Scientist: The target is a phage protein from Enterobacterales, possibly a single domain of it, and the binder is a 65-residue helical minibinder.

The target sequence is: MTPLMYERVRDMMVTQVLPATVITQPRYWRDTKQPKAAFVVFSPSGGSAIRKDLGSEYMVKVDVIGPKDSDSVADEIANLILSFVQDNPMPNDCIGHIENVGGFPRPMLSAEGRVVYSLLFACLYGE

The starting binder is: SRRNRIFRRAVEELEEEGFENISEKMVRKAARMVLASNPDLSDEEIVRKVKRKYRRYARWARRRR

Folding the sequences together gives this model.
Amino acid sequence: MTPLMYERVRDMMVTQVLPATVITQPRYWRDTKQPKAAFVVFSPSGGSAIRKDLGSEYMVKVDVIGPKDSDSVADEIANLILSFVQDNPMPNDCIGHIENVGGFPRPMLSAEGRVVYSLLFACLYGE
Amino acid sequence: SRRNRIFRRAVEELEEEGFENISEKMVRKAARMVLASNPDLSDEEIVRKVKRKYRRYARWARRRR
Repeated sequence: MTPLMYERVRDMMVTQVLPATVITQPRYWRDTKQPKAAFVVFSPSGGSAIRKDLGSEYMVKVDVIGPKDSDSVADEIANLILSFVQDNPMPNDCIGHIENVGGFPRPMLSAEGRVVYSLLFACLYGE
Repeated sequence: SRRNRIFRRAVEELEEEGFENISEKMVRKAARMVLASNPDLSDEEIVRKVKRKYRRYARWARRRR
């Protein structure tokens, strides 16, 4: 099975971007009951129509969810991700192109008091 | 440097193939990634991979704009 785009983005960020202490999850945030942990959640967010002779654009949502005991950790992780993508728009063979859409978003606050940033990326499949 | 030679050759070959308004920034980023992933390939093979990666991006970018 060829991995879906959000899985390719997750794998890239785990191997090339995120500290090992950051917990990554597919599709939905699932609280592991670790109040000092930060999370990054990867999910599909739509895209262009699939075209047989041209690359299709796939939107991937990346939710950065900070720990309960710090507001600044989410800022740091979101900056790390956005800076990496800005500098590495062709990060590996699996992702032909990746770019941020909408810039640095306004933070949200979860019911548990965690800072959340929902980042959006337009992606092109690679090989 | 090896990266700069690969970058210049890739741009030159893309120009020879008729590409206009080549984004040197994007060719440079493609060259960096392909060389980092494939340091043991010949320069010729690396240039071919860089051009392939750039062509895929360029076709997609034209449709978006």

Which part of the target are we looking at?

Colleague: A site made mostly of loops, including Leu54 to Glu57 and Asn88 to Ile95, alongside strand residues such as His97, Glu99 and Leu124. Every structure and effect described here comes from computational prediction rather than measurement.

Scientist: Let's call the best binder so far the parent sequence. Does histidine in place of its Arg64 strengthen binding?

Colleague: No, predicted binding gets weaker. The substitution largely removes a positive charge at the end of helix 3, but neither binder is placed reliably on the target, so contacts can't explain it.

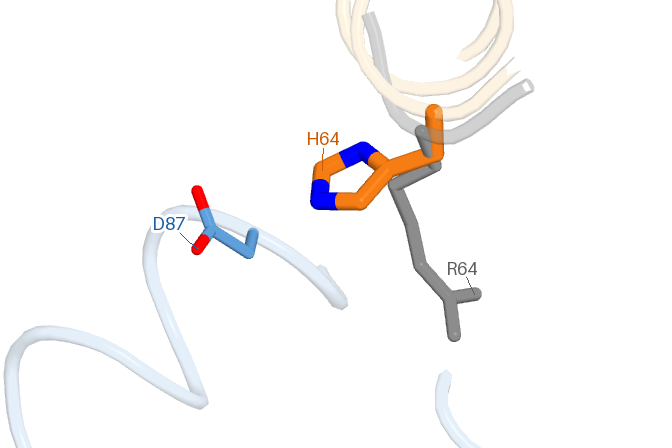
Histidine (orange) in place of binder Arg64 (gray), with target Asp87 (blue) and the old binder laid onto the new pose. Here and below, any dashes link polar atoms that lie close in one sampled model; the text goes by what most predictions agree on, which may be fewer bonds.

Scientist: Would glutamate in place of Met26, arginine in place of both Lys29 and Met33, and tyrosine in place of Trp60 strengthen the grip?

Colleague: No, the modelled grip weakens. Three substitutions lie in helix 2 and the last in helix 3. The binding arrangement remains uncertain, and none can be blamed individually.

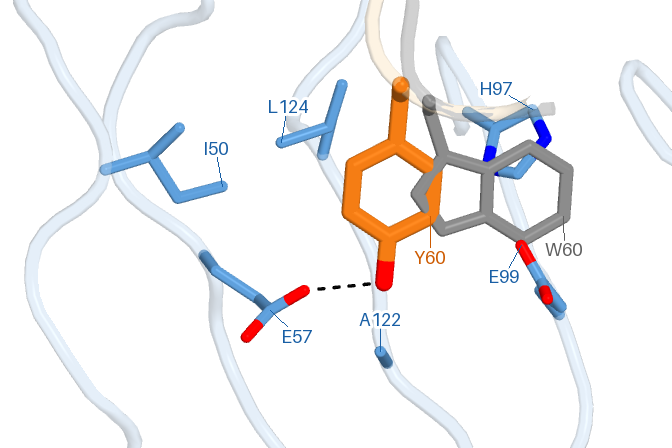
Tyrosine in place of Trp60, with target Glu57, His97 and Leu124 and the old binder laid onto the new pose.

Scientist: Is aspartate in place of Ala30 predicted to improve on the parent sequence?

Colleague: No, it's a step backward. Aspartate adds a charge to helix 2 and generally suits helices less well than alanine. That may matter, though there are no dependable contacts to judge from.

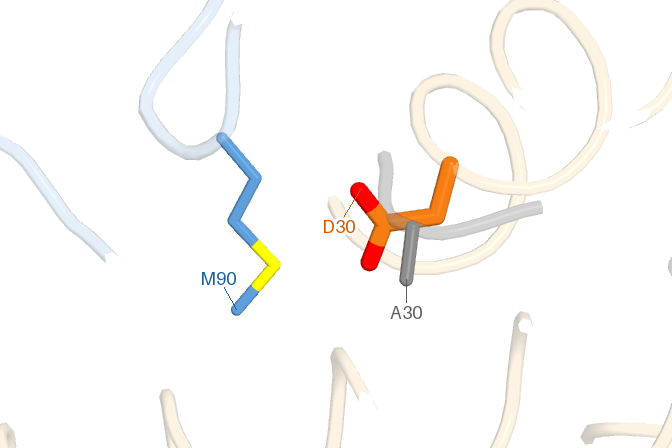
Aspartate in place of Ala30, with target Met90.

Scientist: What's the verdict on lysine in place of Arg32?

Colleague: Beneficial in the prediction, so this becomes the parent sequence. The binder now takes a defined position, with Lys32 in helix 2 just brushing target Asn88. The charge is unchanged, and so light a contact hardly explains the gain.

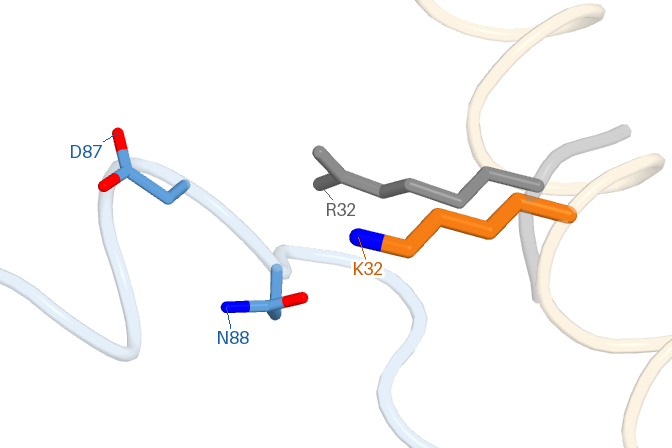
Lysine in place of Arg32, with target Asp87 and Asn88.

Scientist: What happens with serine in place of Lys29?

Colleague: Predicted binding is roughly unchanged, so lysine stays. Both residues rest against target Pro89 from helix 2, but lysine hydrogen-bonds to the backbone of target Asp87, and the shorter serine to that of Met90. Binder Lys25 and Met26 also pick up contacts, without a net benefit.

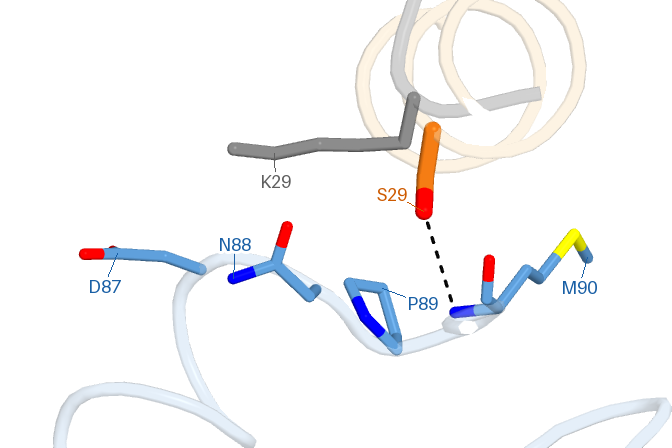
Serine in place of Lys29, with target Asp87, Pro89 and Met90.

Scientist: Does the variant with glycine in place of Met33 gain or lose affinity?

Colleague: It gains a great deal of predicted affinity and is carried forward. Methionine in helix 2 lies against target Asn92, whereas glycine only grazes Met90, Pro91 and Asn92. Binder Lys32 now hydrogen-bonds to target Asn88, binder Asn38 to target Asp93, and binder Lys29 leans on target Asp87. Removing the side chain probably lets the helix settle closer to this loop.

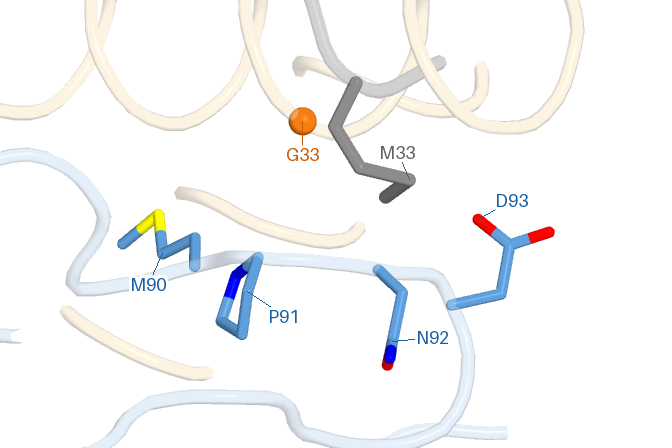
Glycine in place of Met33, with target Met90, Pro91, Asn92 and Asp93.

Scientist: Does tyrosine in place of Arg52 strengthen binding?

Colleague: No, computed binding stays about the same, and arginine is kept. Its salt bridge from helix 3 to target Glu127 disappears, and tyrosine finds no lasting partner, which suggests that this bridge contributes little.

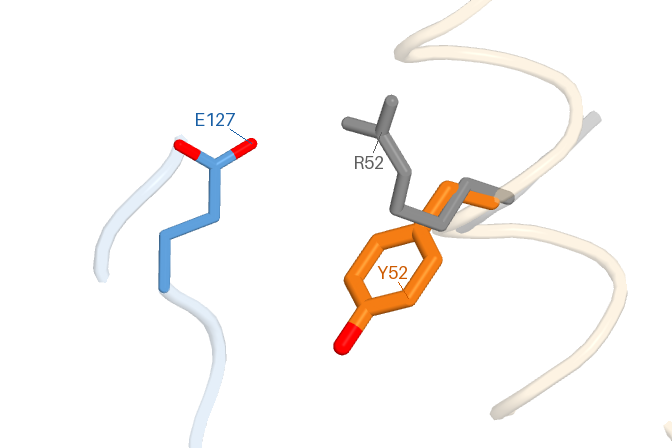
Tyrosine in place of Arg52, with target Glu127.

Scientist: Would serine in place of Lys29, glycine in place of both Ala36 and Asp40, and isoleucine in place of Arg56 tighten the grip?

Colleague: Yes, predicted binding strengthens, and all four enter the parent sequence. Ser29 again trades the backbone hydrogen bond with target Asp87 for one with Met90. In helix 3, Arg56 touches target Leu124 and bonds to the Gly126 backbone, while isoleucine makes a hydrophobic contact with Leu54. Positions 36, in helix 2, and 40, in the following loop, have no steady partner before or after.

Binder Lys25, Met26 and Ala30 gain contacts with target Gln86, His97 and Met90 respectively, while binder Arg64 loses a salt bridge to target Glu57. No single substitution can take the credit.

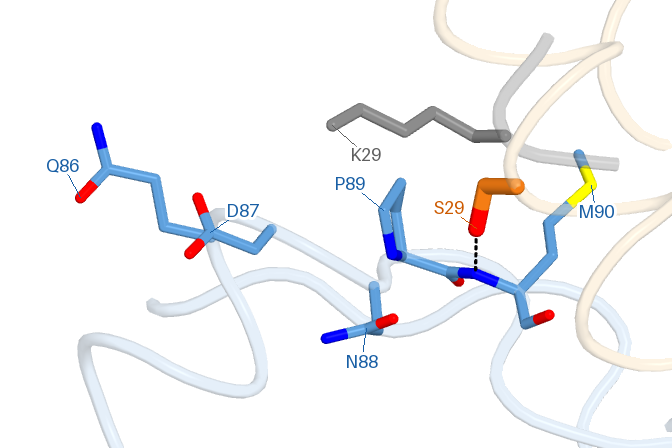
Serine in place of Lys29, with target Gln86, Asp87, Pro89 and Met90.

Scientist: Take serine in place of Lys25, histidine in place of Val34, arginine in place of Asn38 and tyrosine in place of Lys53. Is that an improvement?

Colleague: No, it's predicted to be a large step backward, and the binder no longer docks reliably. In the parent sequence, Lys25 hydrogen-bonds to the backbone of target Gln86, while Val34 skims target Asp93 and loop residue Asn38 bonds to it. Lys53, in helix 3, lies against target Met90 and bonds to the Asn92 and Ile95 backbones. Tyrosine could hardly copy that lysine's bonding, but any of the four may contribute.

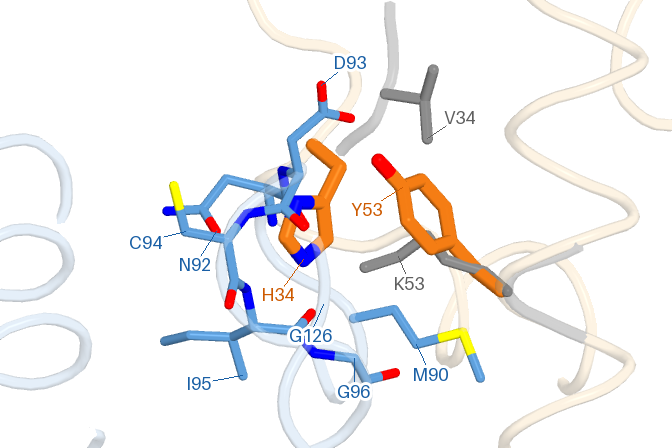
Tyrosine in place of Lys53 and histidine in place of Val34, laid onto the parent's pose, with target Met90, Asn92, Asp93 and Ile95.

Scientist: Your verdict on alanine in place of Arg63?

Colleague: Neutral, as modelled, so it isn't adopted. Near the end of helix 3, arginine hydrogen-bonds to the backbone of target Gly55, and alanine makes no persistent contact. That bond appears dispensable.

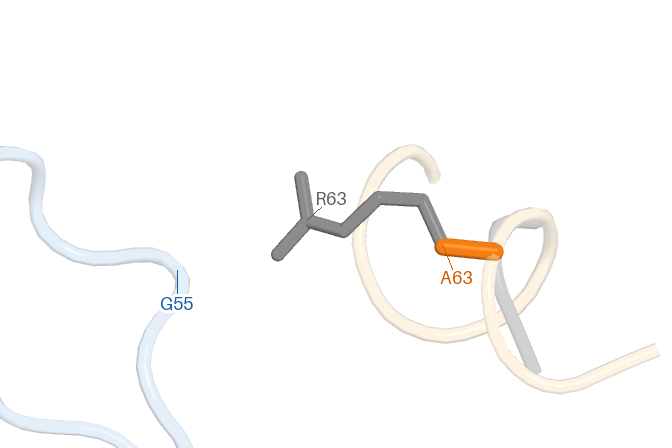
Alanine in place of Arg63, with target Gly55.

Scientist: What happens if we go with valine in place of Lys49?

Colleague: Binding is expected to weaken. Lysine reaches from helix 3 to form a salt bridge with target Asp93, which short, uncharged valine cannot do. Binder Ser37 also loses its packing and backbone hydrogen bond with that aspartate, so the bridge may steady a wider network.

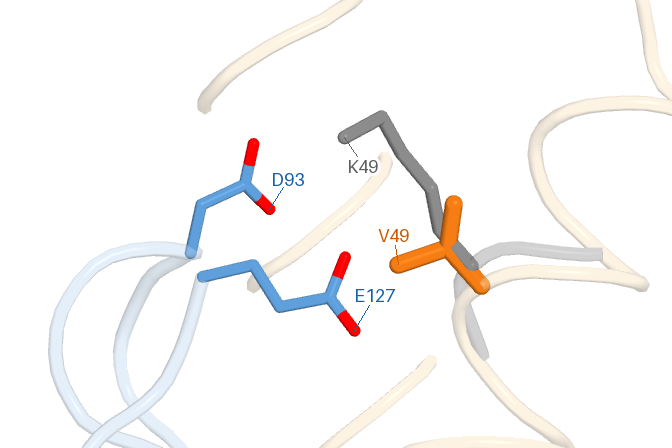
Valine in place of Lys49, with target Asp93 and Glu127.

Scientist: Is affinity gained or lost with glutamine in place of Lys25, tyrosine in place of Ser29, valine in place of Trp60 and asparagine in place of Arg63?

Colleague: Much predicted affinity is lost. Trp60 hydrogen-bonds to target Glu57 and covers His97 and Leu124, whereas the smaller valine touches Gly55 and Leu124. Tyr29 lies against target Asp87 and Pro89 but lacks serine's bond to Met90, and positions 25 and 63 lose their bonds to the target backbone.

Binder Met26, Ala30 and Ser37 shed contacts too, and new polar links from binder Arg59 and Arg64 don't compensate. Losing the tryptophan ring is one plausible cause among several.

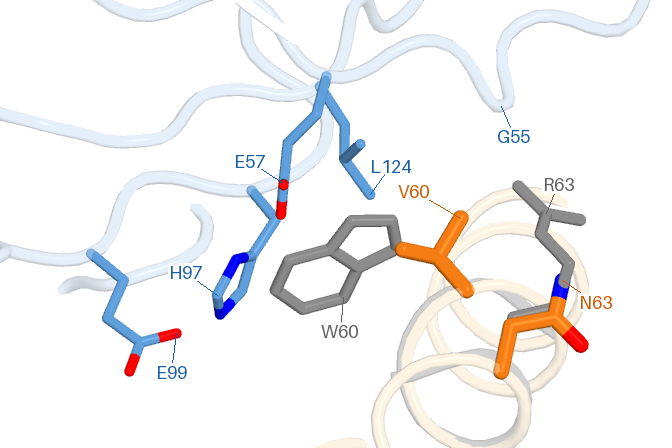
Valine in place of Trp60 and asparagine in place of Arg63, with target Gly55, Glu57, His97 and Leu124.

Scientist: Does arginine in place of Ile56 strengthen binding?

Colleague: No, predicted binding stays about level, and isoleucine remains. Arginine also touches target Leu54 and adds a bond to the Tyr125 backbone, while binder Arg64 regains its bridge to target Glu57. Since this reverses one of the four substitutions adopted together, isoleucine seems unnecessary for their benefit.

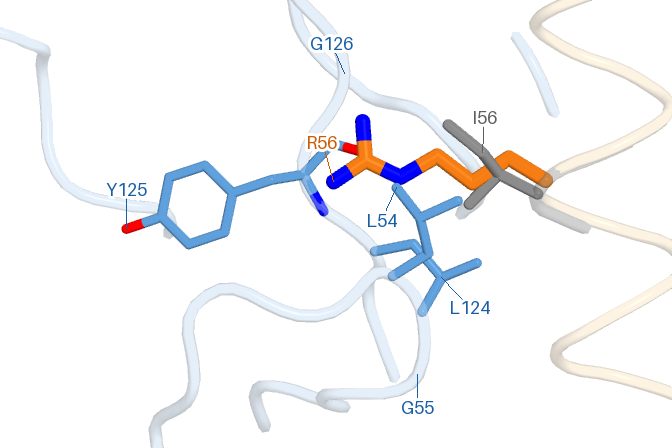
Arginine in place of Ile56, with target Leu54 and Tyr125.

Scientist: Would valine in place of Met26 improve the grip?

Colleague: No, the computed grip stays roughly where it is, so methionine is retained. From helix 2 it spans target Pro89, Met90 and His97, while valine reaches only Met90. Binder Ser29 adds a contact with target Asn88, and binder Arg63 switches from target Gly55 to a salt bridge with Asp53. A smaller hydrophobic residue may suffice, or those shifts may compensate.

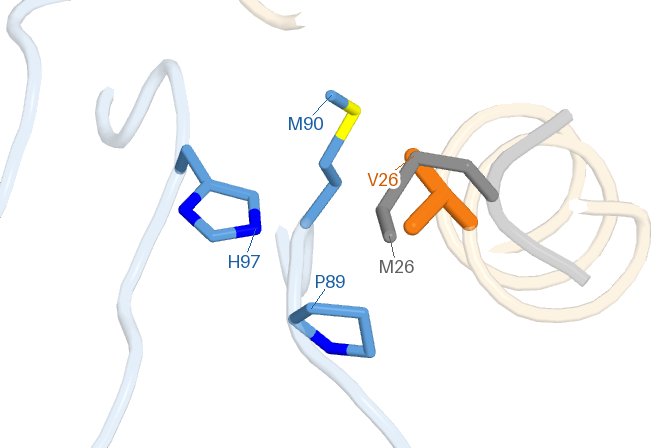
Valine in place of Met26, with target Pro89, Met90 and His97.

Scientist: Is histidine in place of Ile56 predicted to be an improvement?

Colleague: No, it's roughly equal, and the parent sequence stands. The contact moves from target Leu54 to Leu124. Binder Arg64 gains the bridge to target Glu57, and binder Arg63 loses its bond to target Gly55. With three quite different side chains faring alike, position 56 looks tolerant.

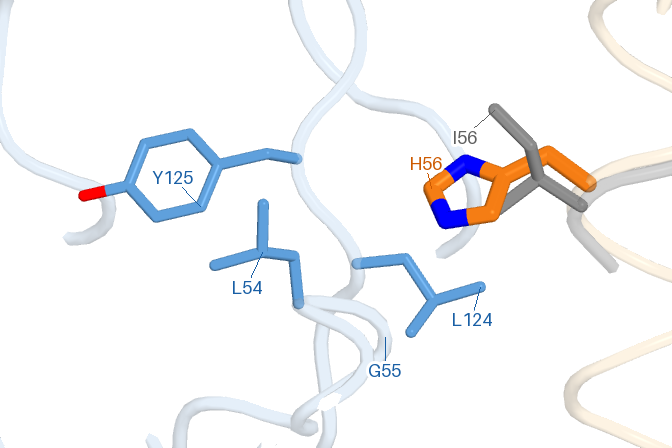
Histidine in place of Ile56, with target Leu54 and Leu124.

Scientist: What's the verdict on glutamate in place of Ser37, alanine in place of Lys49, arginine in place of Lys53 and aspartate in place of Trp60?

Colleague: Strongly detrimental in the prediction, leaving no trustworthy placement. In the parent sequence, Ser37 and Lys49 hold target Asp93, Lys53 bonds to the neighbouring backbone, and Trp60 bonds to target Glu57. The variant would remove a salt bridge and set acidic side chains near both target acids. Repulsion is plausible, although the four effects can't be separated.

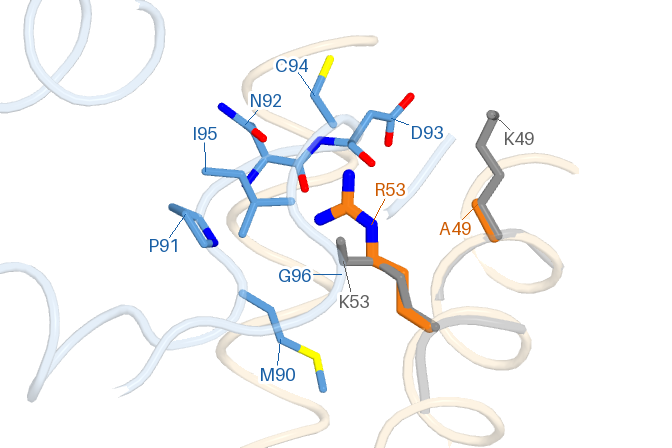
Arginine in place of Lys53 and alanine in place of Lys49, laid onto the parent's pose, with target Met90, Asn92, Asp93 and Ile95.

Scientist: Does affinity rise or fall with valine in place of Lys25, serine in place of Ala30, isoleucine in place of Lys49 and tryptophan in place of Arg64?

Colleague: Predicted affinity falls sharply, and the binder's position becomes uncertain. The original residues supply, in that order, a backbone hydrogen bond to target Gln86, packing against Met90, and salt bridges to Asp93 and Glu99. Losing Lys49 probably contributes, given the valine result there, but needn't explain the whole drop.

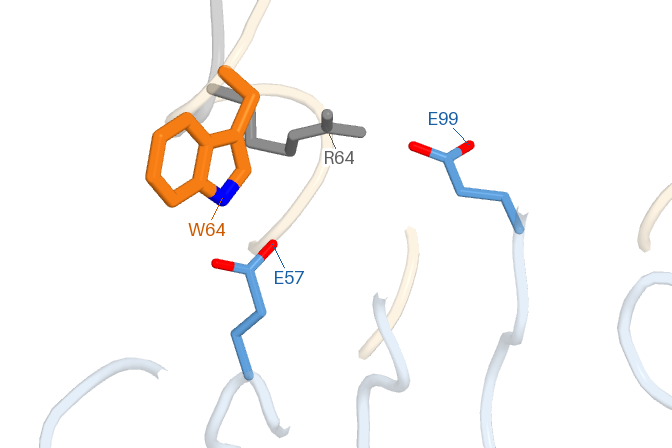
Tryptophan in place of Arg64, with target Glu57 and Glu99.

Scientist: Which design comes out best overall?

Colleague: The one carrying Ser29, Lys32, Gly33, Gly36, Gly40 and Ile56. It is predicted to bind far better than the start, with a confidently modelled interface.

Its sequence is: SRRNRIFRRAVEELEEEGFENISEKMVRSAAKGVLGSNPGLSDEEIVRKVKRKYRIYARWARRRR

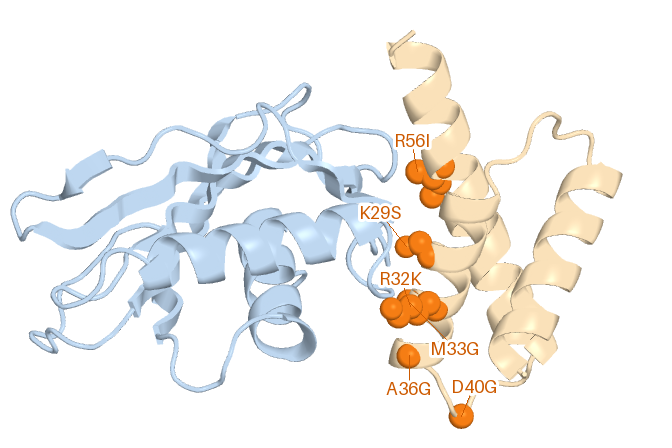
The whole final complex, with the target pale blue, the binder pale orange and the side chains that differ from the start as orange spheres.

Scientist: So what does this target want from a binder?

Colleague: The predictions favor a helix 2 that fits closely against the target loop from Asn88 to Asp93. The clearest preferences are glycine over methionine at binder position 33, lysine over arginine at 32, and, in helix 3, a positive Lys49 paired with target Asp93, which the polar Ser37 and Asn38 of the binder also engage.

The favored design surrounds target Met90 with small Ser29 and Ala30, hydrophobic Met26 and aromatic Tyr57. Its Lys25 and Lys53 bond to the target backbone, and its large Trp60 covers target His97 and Leu124, although those three change only in combined variants, so their individual weight is uncertain.

Binder positions 26, 52, 56 and 63 tolerate the single substitutions tried. The predictions argue against bulk at 33 and a hydrophobic residue at 49, and more tentatively against acidic side chains facing target Asp93 or Glu57.